A glutamate sits in a loop of an RNA-binding protein from a Eubacteriales bacterium, a negative charge at a site otherwise rich in leucine, valine and proline. This protein, possibly a single domain of it, is the target, and the binder is a nanobody.

Target sequence: MNEPAIGAICVSRAGRDKGRAFVIVGISDEQHVLLCDGETRKLSRPKKKKLMHCRVEPRRADEIGRRVTEEKPLLDADVKKALNALGYNVYSNN

Starting nanobody: DVQLQESGGGLVQAGGSLRLSCAASGSTSGVYLVGWWRQAPGKEREFVARIFGGISTYLADSVKGRFTISIDSAENTLALQMNRLKPEDTAVYYCFAVGSEKYWGQGTQVTVSS

Folding the sequences together gives this model.
Amino acid sequence: MNEPAIGAICVSRAGRDKGRAFVIVGISDEQHVLLCDGETRKLSRPKKKKLMHCRVEPRRADEIGRRVTEEKPLLDADVKKALNALGYNVYSNN
Amino acid sequence: DVQLQESGGGLVQAGGSLRLSCAASGSTSGVYLVGWWRQAPGKEREFVARIFGGISTYLADSVKGRFTISIDSAENTLALQMNRLKPEDTAVYYCFAVGSEKYWGQGTQVTVSS
């Protein structure tokens, strides 16, 4: 059982982004999280999503989470790279 | 680069209201966090309110219920609506933005008389 937290990674279970991985960049309430992948859901416009529609992964993007929590500079590219480095959202564009 | 300009400060009686605005110019597309801090004379700066990702707001306990933070994305401005002002709200109010860097405005004075 993997706990939702800022810096955790989740894979969407539903909607247009089903199957994509995101970093949790905010916790809105007990039922919702804010998601960013640095690509389709950027830091400036994260997706608010029901937690029940997310599979929380054991892998984490801890540095991303730390920077968000500490209100430090952070780029969408940093988020995308962190996810890609862990094997998420890596695919062919053919 | 982001440049921030505050406006709307002034002198107001206790119980009154003010609306602060912060206009942003330059390359704002990467900004993910915006908000307000304040600093009274001789004191350290104090967090007031922030908006994460344009949607998640958080206010300090000392202003919760009295202040409202919002963004007008069409005008690219950040606002702080301050109601039921108290003398202890007297301070210089600074807007800030975080993206590739952390940016601060110049500050606007708010003075609340008893």

Residues are numbered sequentially along each chain, without an antibody numbering scheme. All structures and changes in binding described here are predictions, not measurements.

The glutamate is target Glu71. In the starting model it forms a salt bridge with binder Arg50 and lies against binder Leu33. Elsewhere, the nanobody's Tyr32 in CDR1 and its Phe52 and Ile55 in CDR2 rest on nonpolar target side chains, while Gly99 in CDR3 hydrogen-bonds to the target backbone. Each variant is built from and compared with the best design so far, called the reference, which is initially the starting nanobody.

## Variant 1: Tyr32Arg and Phe96Val

Binder Tyr32 rests on target Leu43 and Leu74 and hydrogen-bonds to the backbone of Lys72, while Phe96 in CDR3 grazes target Glu71. With arginine and valine in their places, predicted affinity is much lower. No reliable model of the complex emerges. A charged side chain probably suits the two leucines poorly, although the loss of either ring could be responsible.

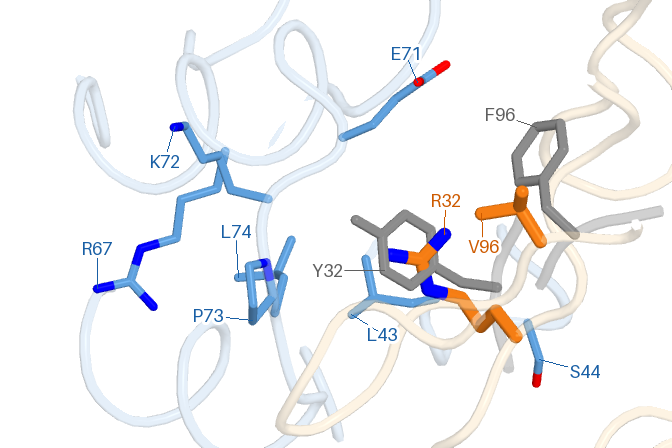
Tyr32Arg and Phe96Val near target Leu43, Glu71 and Leu74, with old side chains gray, new ones orange and target residues blue. These views use one predicted model apiece and draw its polar contacts as dashes; the description keeps to bonds found in a majority of the models.

## Variant 2: Ser56Arg and Phe96Leu

Ser56 in CDR2 lightly touches target Leu34, as binder Phe96 does target Glu71. Changing them to arginine and leucine is predicted to weaken binding. Arg56 only brushes target Ile27, Ser28 and Leu34, and Leu96 keeps no steady contact, so the variant seems to give up an aromatic ring for little return.

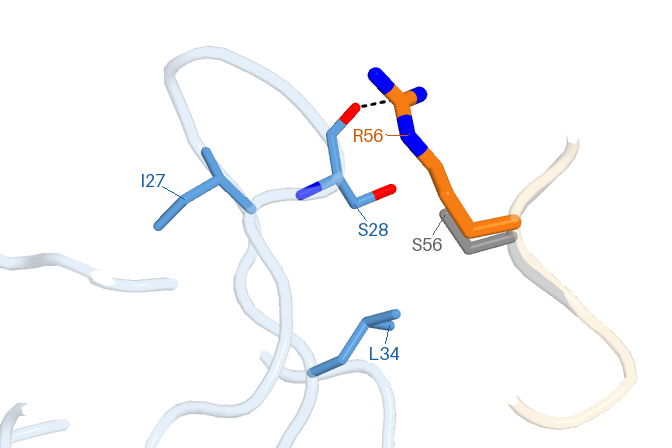
Ser56Arg beside target Ile27, Ser28 and Leu34.

## Variant 3: Val31Ala and Lys102Leu

Both binder positions are peripheral: Val31 skims target Ser44, and Lys102 skims target Glu71 and Pro73. The pair of mutations is computed to be unfavorable. The new side chains remain marginal, though binder Phe52 and Val98 gain some packing. Leu102 no longer reaches Glu71, and removing a positive charge near that carboxylate may outweigh those gains.

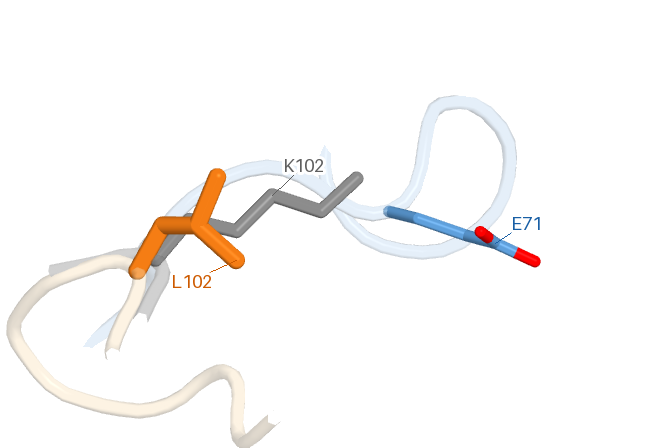
Lys102Leu with target Glu71.

## Variant 4: Gly53Asn and Ser100Thr

Binder Gly53 lies loosely along the target loop from Leu43 to Pro46, and binder Ser100 along the stretch from Pro73 to Leu75. Enlarging both lowers predicted affinity sharply, and the nanobody can no longer be placed with confidence. Glycine permits backbone shapes that other residues resist, so a side chain at position 53 may distort CDR2.

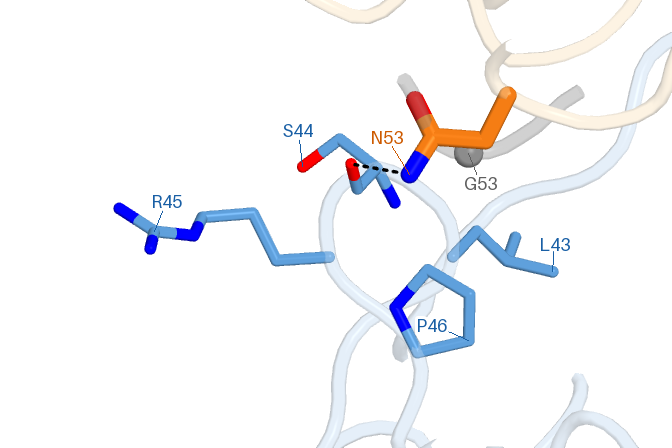
Gly53Asn beside target Leu43, Ser44, Arg45 and Pro46.

## Variant 5: Tyr32Leu and Ser56Ile

Leucine replaces the binder ring that covers target Leu43 and Leu74, and isoleucine replaces the serine next to target Leu34. This combination is computed to be strongly unfavorable. The binding orientation becomes uncertain. Position 32 may need the broad face of a ring, or a branched residue may fit badly at position 56.

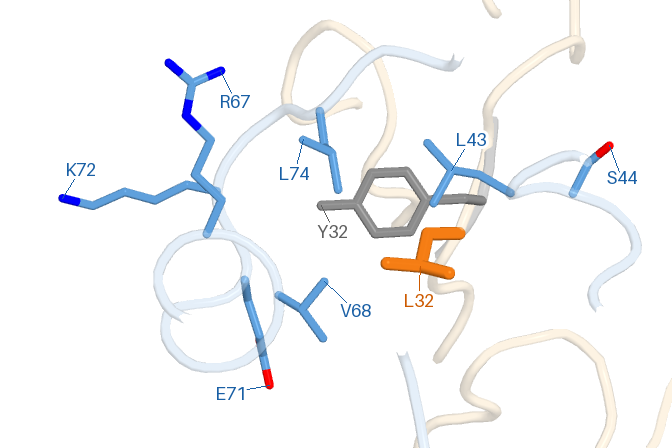
Tyr32Leu among target residues including Leu43, Lys72 and Leu74.

## Variant 6: Leu33Arg and Gly54Tyr

Binder Leu33 lies against target Glu71, and binder Gly54 just reaches target Ser44. Introducing arginine and tyrosine is predicted to weaken binding greatly, leaving no dependable structure to inspect. An arginine could in principle pair with Glu71, but it may instead crowd and repel binder Arg50. The tyrosine may also strain CDR2.

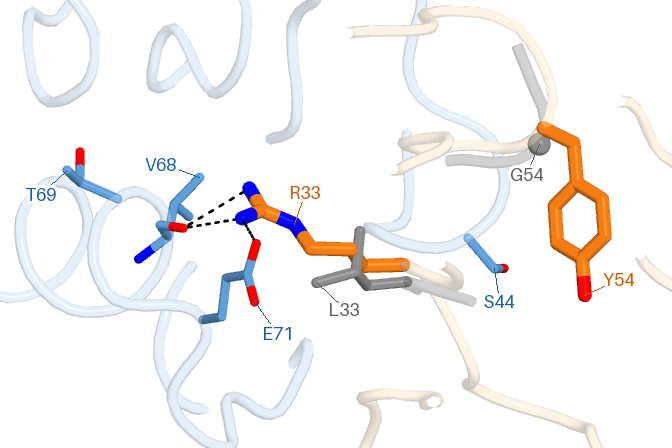
Leu33Arg and Gly54Tyr with target Ser44, Val68, Thr69 and Glu71.

## Variant 7: Val31Ser and Ile55Tyr

Binder Val31 has only a glancing contact with target Ser44, whereas Ile55 is seated on target Leu34. With serine and tyrosine here, predicted affinity is lower. Yet Tyr55 retains Leu34 and adds hydrogen bonds to the target backbone at Pro46 and Lys48, and Ser31 still grazes Ser44. The contacts do not explain the decline.

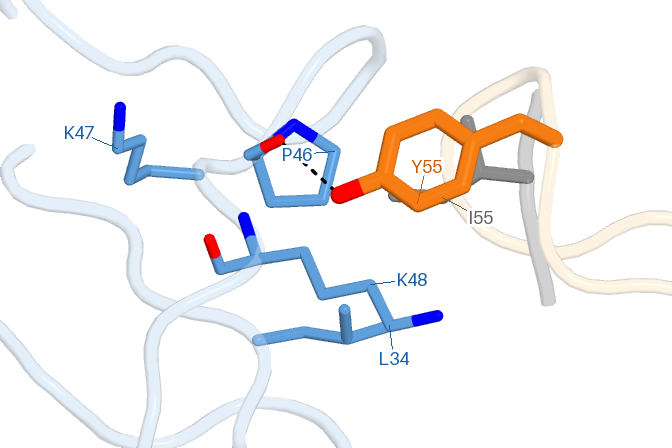
Ile55Tyr near target Leu34, Pro46, Lys47 and Lys48.

## Variant 8: Tyr32Phe and Ser56Ala

Each mutation removes a hydroxyl from the binder: one from Tyr32, which contacts target Leu43, Leu74 and the Lys72 backbone, and one from Ser56, at the edge of target Leu34. Together they are predicted to strengthen binding, and this variant becomes the reference.

Phe32 keeps both leucines but loses the hydrogen bond, and Ala56 settles onto Leu34. Target Glu71 gains a hydrogen bond from framework Trp37 and packing from binder Val98. Burying a hydroxyl means stripping it of water, so nonpolar groups plausibly suit these leucines better, though neither mutation can be credited alone.

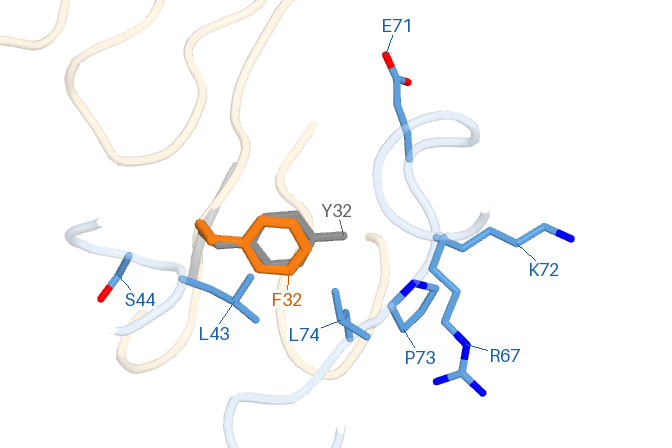
Tyr32Phe with target residues including Leu43, Lys72 and Leu74.

## Variant 9: Gly53Tyr and Gly99Phe

Two binder glycines become aromatic: Gly53, beside the target's Leu43 to Pro46 loop, and Gly99, whose backbone bonds to that of target Leu74. The result is computed to be unfavorable. Phe99 keeps that bond and adds target Leu75, while Tyr53 engages target Val25, Leu34, Leu43 and Pro46. However, binder Phe52 loses Val25 and Pro46, and Trp37 loses its bond to Glu71. The new contacts appear to displace existing ones.

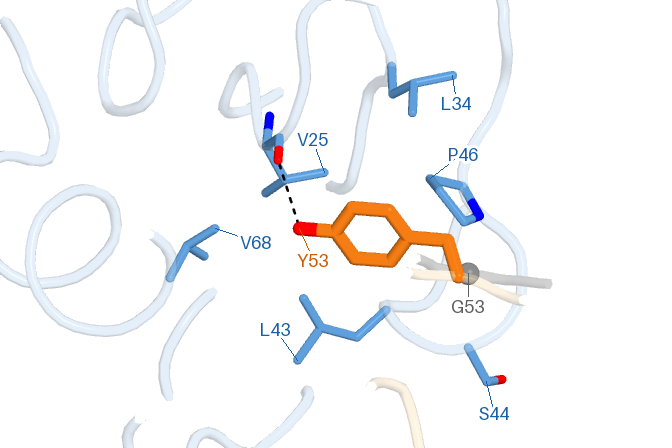
Gly53Tyr among target residues including Val25, Leu34, Leu43 and Pro46.

## Variant 10: Gly30Ser and Tyr58Ile

Neither Gly30 in CDR1 nor Tyr58 in CDR2 touches the target consistently. With serine and isoleucine in place, predicted affinity is higher, and both mutations join the reference. The new residues make no steady contact either, but binder Arg50 now hydrogen-bonds to the backbone of target Val68 and Thr69. The benefit is presumably indirect, perhaps through the shape of the binding loops.

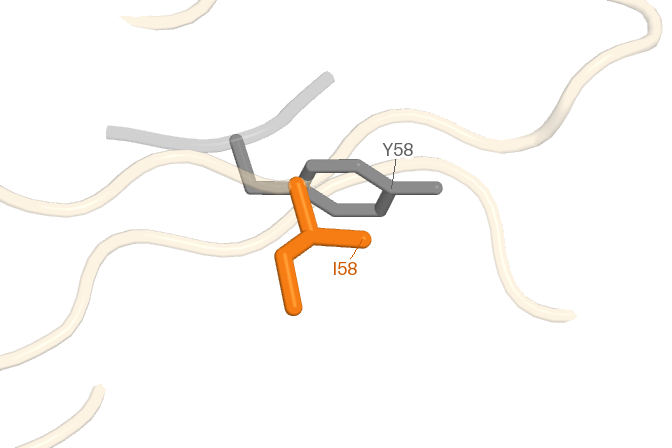
Tyr58Ile, with no target residue close enough to be drawn.

## Variant 11: Gly53Trp and Phe96Lys

In the new reference, binder Phe96 presses against target Glu71, and Gly53 still skirts target Leu43, Ser44 and Pro46. Tryptophan at 53 with lysine at 96 gives a far lower predicted affinity. Trp53 makes broad contact, including target Val25, Leu34 and Pro46. Lys96 forms a salt bridge with Glu71, but the one that binder Lys102 makes in the reference disappears. Exchanging salt bridges probably does little to offset the loss of a ring and a flexible glycine.

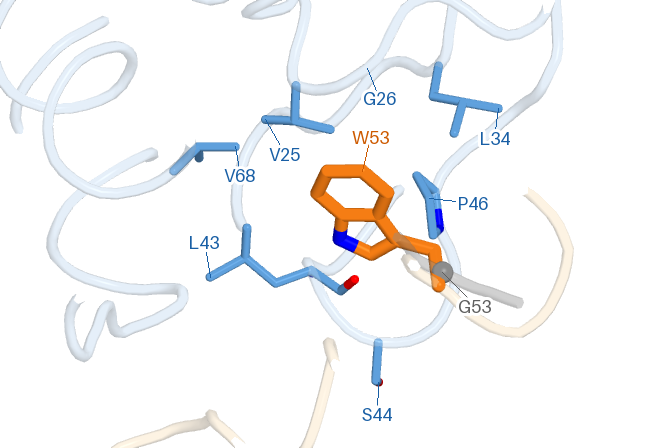
Gly53Trp near target residues including Val25, Leu34, Pro46 and Val68.

## Variant 12: Phe96Leu and Ser100Thr

Leucine replaces the binder ring on target Glu71, and threonine replaces the serine that brushes target Pro73 to Leu75. Binding is predicted to weaken. Thr100 gains packing against Leu75, but Leu96 hardly reaches Glu71. Binder Lys102 trades its salt bridge for a bond to the Glu71 backbone, and Arg50 loses its bond to target Val68. Looser contacts around the glutamate are a likely cause.

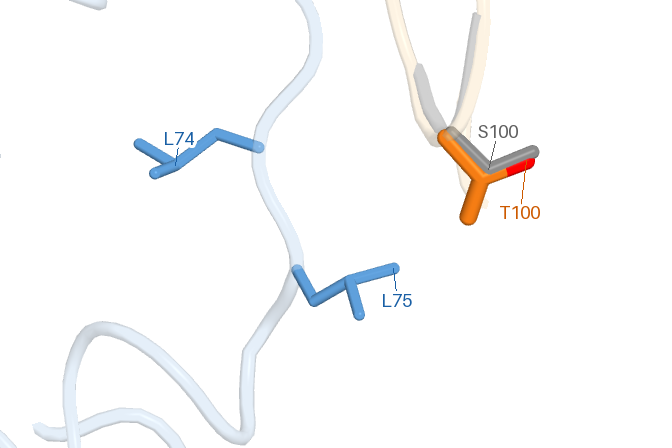
Ser100Thr beside target Leu74 and Leu75.

## Variant 13: Leu33Tyr and Phe52Tyr

Binder Leu33 flanks target Glu71, and Phe52 covers target Val25, Pro46 and Val68. Tyrosine at both positions is computed to be unfavorable. Tyr33 keeps Glu71, meets Val68 and bonds to its backbone, while Tyr52 leaves Val68 and bonds to the backbone of target Leu43. Binder Arg50 loses its own bond to Val68, suggesting that Tyr33 competes for the same partner.

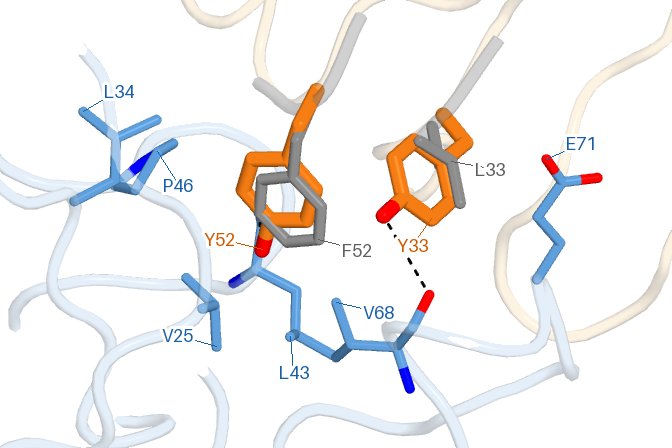
Phe52Tyr and Leu33Tyr with target residues including Val25, Leu43, Val68 and Glu71.

## Variant 14: Arg50Glu and Val98Leu

Binder Arg50 pairs with target Glu71 and bonds to the backbone of Val68 and Thr69; binder Val98 also abuts Glu71. After mutation to glutamate and leucine, predicted affinity falls steeply, and no convincing bound arrangement is found. Replacing a salt bridge with repulsion between carboxylates is the likeliest reason, although the larger Leu98 may contribute.

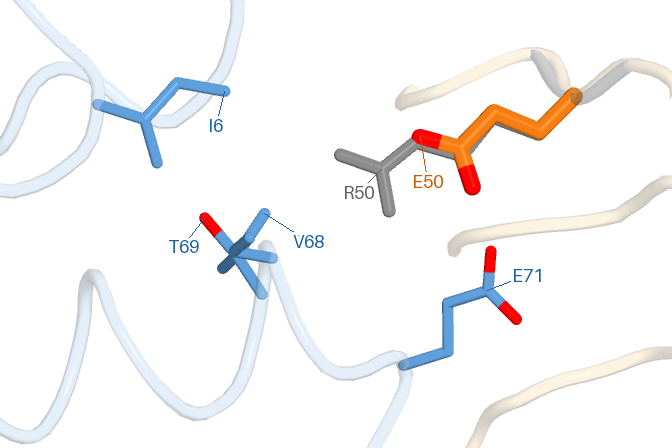
Arg50Glu, laid onto the earlier design's pose, with target Ile6, Val68, Thr69 and Glu71.

## Variant 15: Ser30Gly and Phe32Tyr

These mutations restore two starting residues. Binder Ser30 has no steady target contact, and Phe32 lies on target Leu43 and Leu74. The reversion is computed to be highly unfavorable. Tyr32 regains its bond to the target Lys72 backbone, while binder Ile55 shifts from target Leu34 to Pro46. Ser30, Phe32 or both evidently matter, though these modest contact changes hardly explain so large an effect.

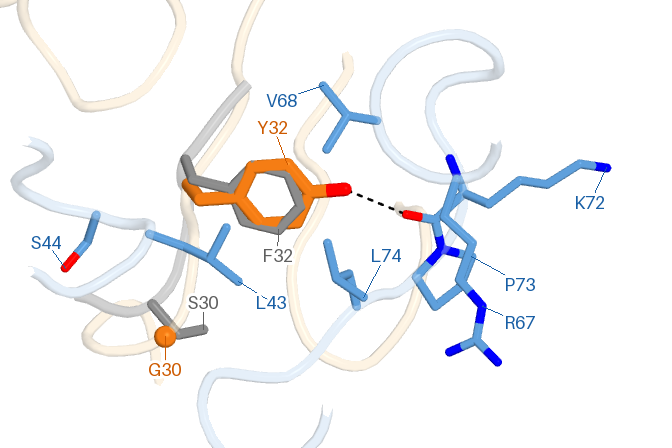
Phe32Tyr and Ser30Gly with target residues including Leu43, Lys72 and Leu74.

## Variant 16: Val31Ala and Ser100Asp

Binder Val31 grazes target Ser44, and Ser100 grazes target Pro73 to Leu75. Alanine and aspartate here are predicted to weaken binding. Both light contacts persist, and binder Lys102 adds a bond to the Glu71 backbone, so the contacts offer no clear explanation. A negative charge may be costly beside this nonpolar stretch.

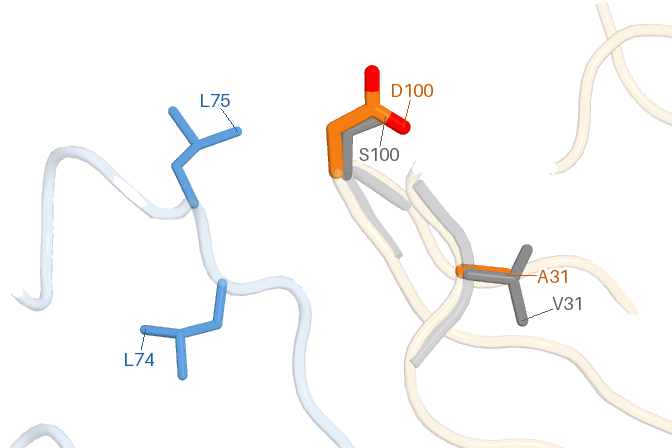
Ser100Asp and Val31Ala, with target Leu74 and Leu75.

## Variant 17: Ser29Thr and Phe96Met

Binder Ser29 just touches target Ser44, and Phe96 rests against target Glu71. With threonine and methionine, predicted affinity is lower. Thr29 remains marginal, and Met96 only brushes Glu71. Binder Trp37 loses its packing there, and Arg50 loses its bonds to target Val68 and Thr69. The rigid phenylalanine ring may help hold these binder side chains in position.

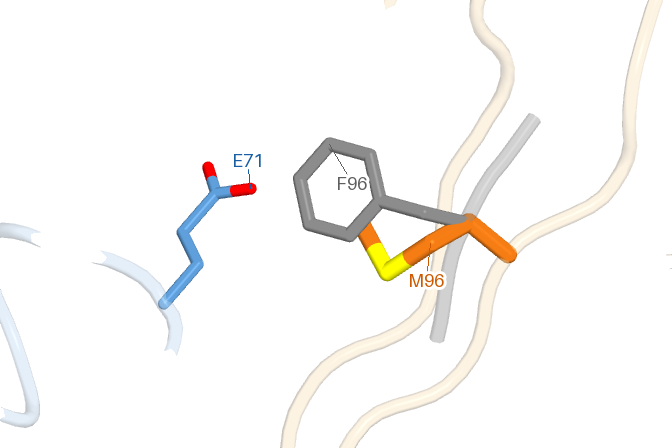
Phe96Met beside target Glu71.

## The resulting design

The best design is variant 10, which carries Gly30Ser, Tyr32Phe, Ser56Ala and Tyr58Ile. Its predicted affinity is far higher than that of the starting nanobody, and its interface is modelled with confidence.

Final sequence: DVQLQESGGGLVQAGGSLRLSCAASGSTSSVFLVGWWRQAPGKEREFVARIFGGIATILADSVKGRFTISIDSAENTLALQMNRLKPEDTAVYYCFAVGSEKYWGQGTQVTVSS

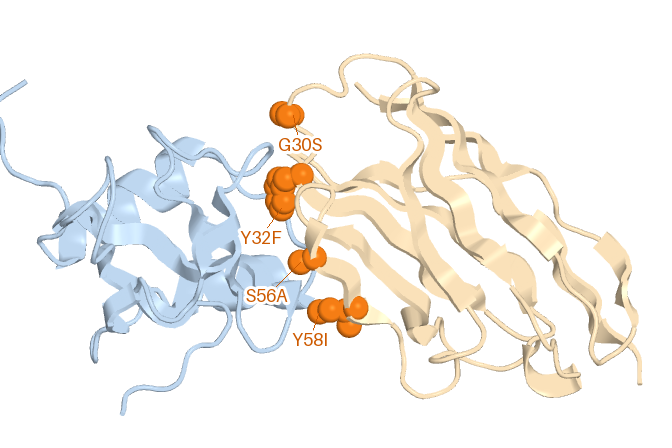
The whole final complex, with the target pale blue, the binder pale orange and side chains that differ from the start as orange spheres.

The predictions favor a binder that surrounds target Glu71. Binder Arg50 and Lys102 supply positive charges, Trp37 donates a hydrogen bond, and Leu33, Phe96 and Val98 provide nonpolar walls. Arg50 also holds the target backbone at Val68 and Thr69.

Around this center, they favor nonpolar side chains without hydroxyls: Phe32 on target Leu43 and Leu74, Phe52 on target Val25, Pro46 and Val68, and Ile55 with a small Ala56 on target Leu34. Binder Gly99 adds a backbone hydrogen bond to Leu74, and Ser30 and Ile58 are favored as a pair despite making no steady contact.

Because mutations come in pairs, the cautions for single positions are inferences. The predictions argue against a negative charge at binder position 50, loss of the ring at 32 or 96, larger residues at 33, and side chains on glycines 53 and 54. Added contacts alone are a poor guide, since several variants gain hydrogen bonds or packing and still have lower predicted affinity, often while disturbing the residues around Glu71.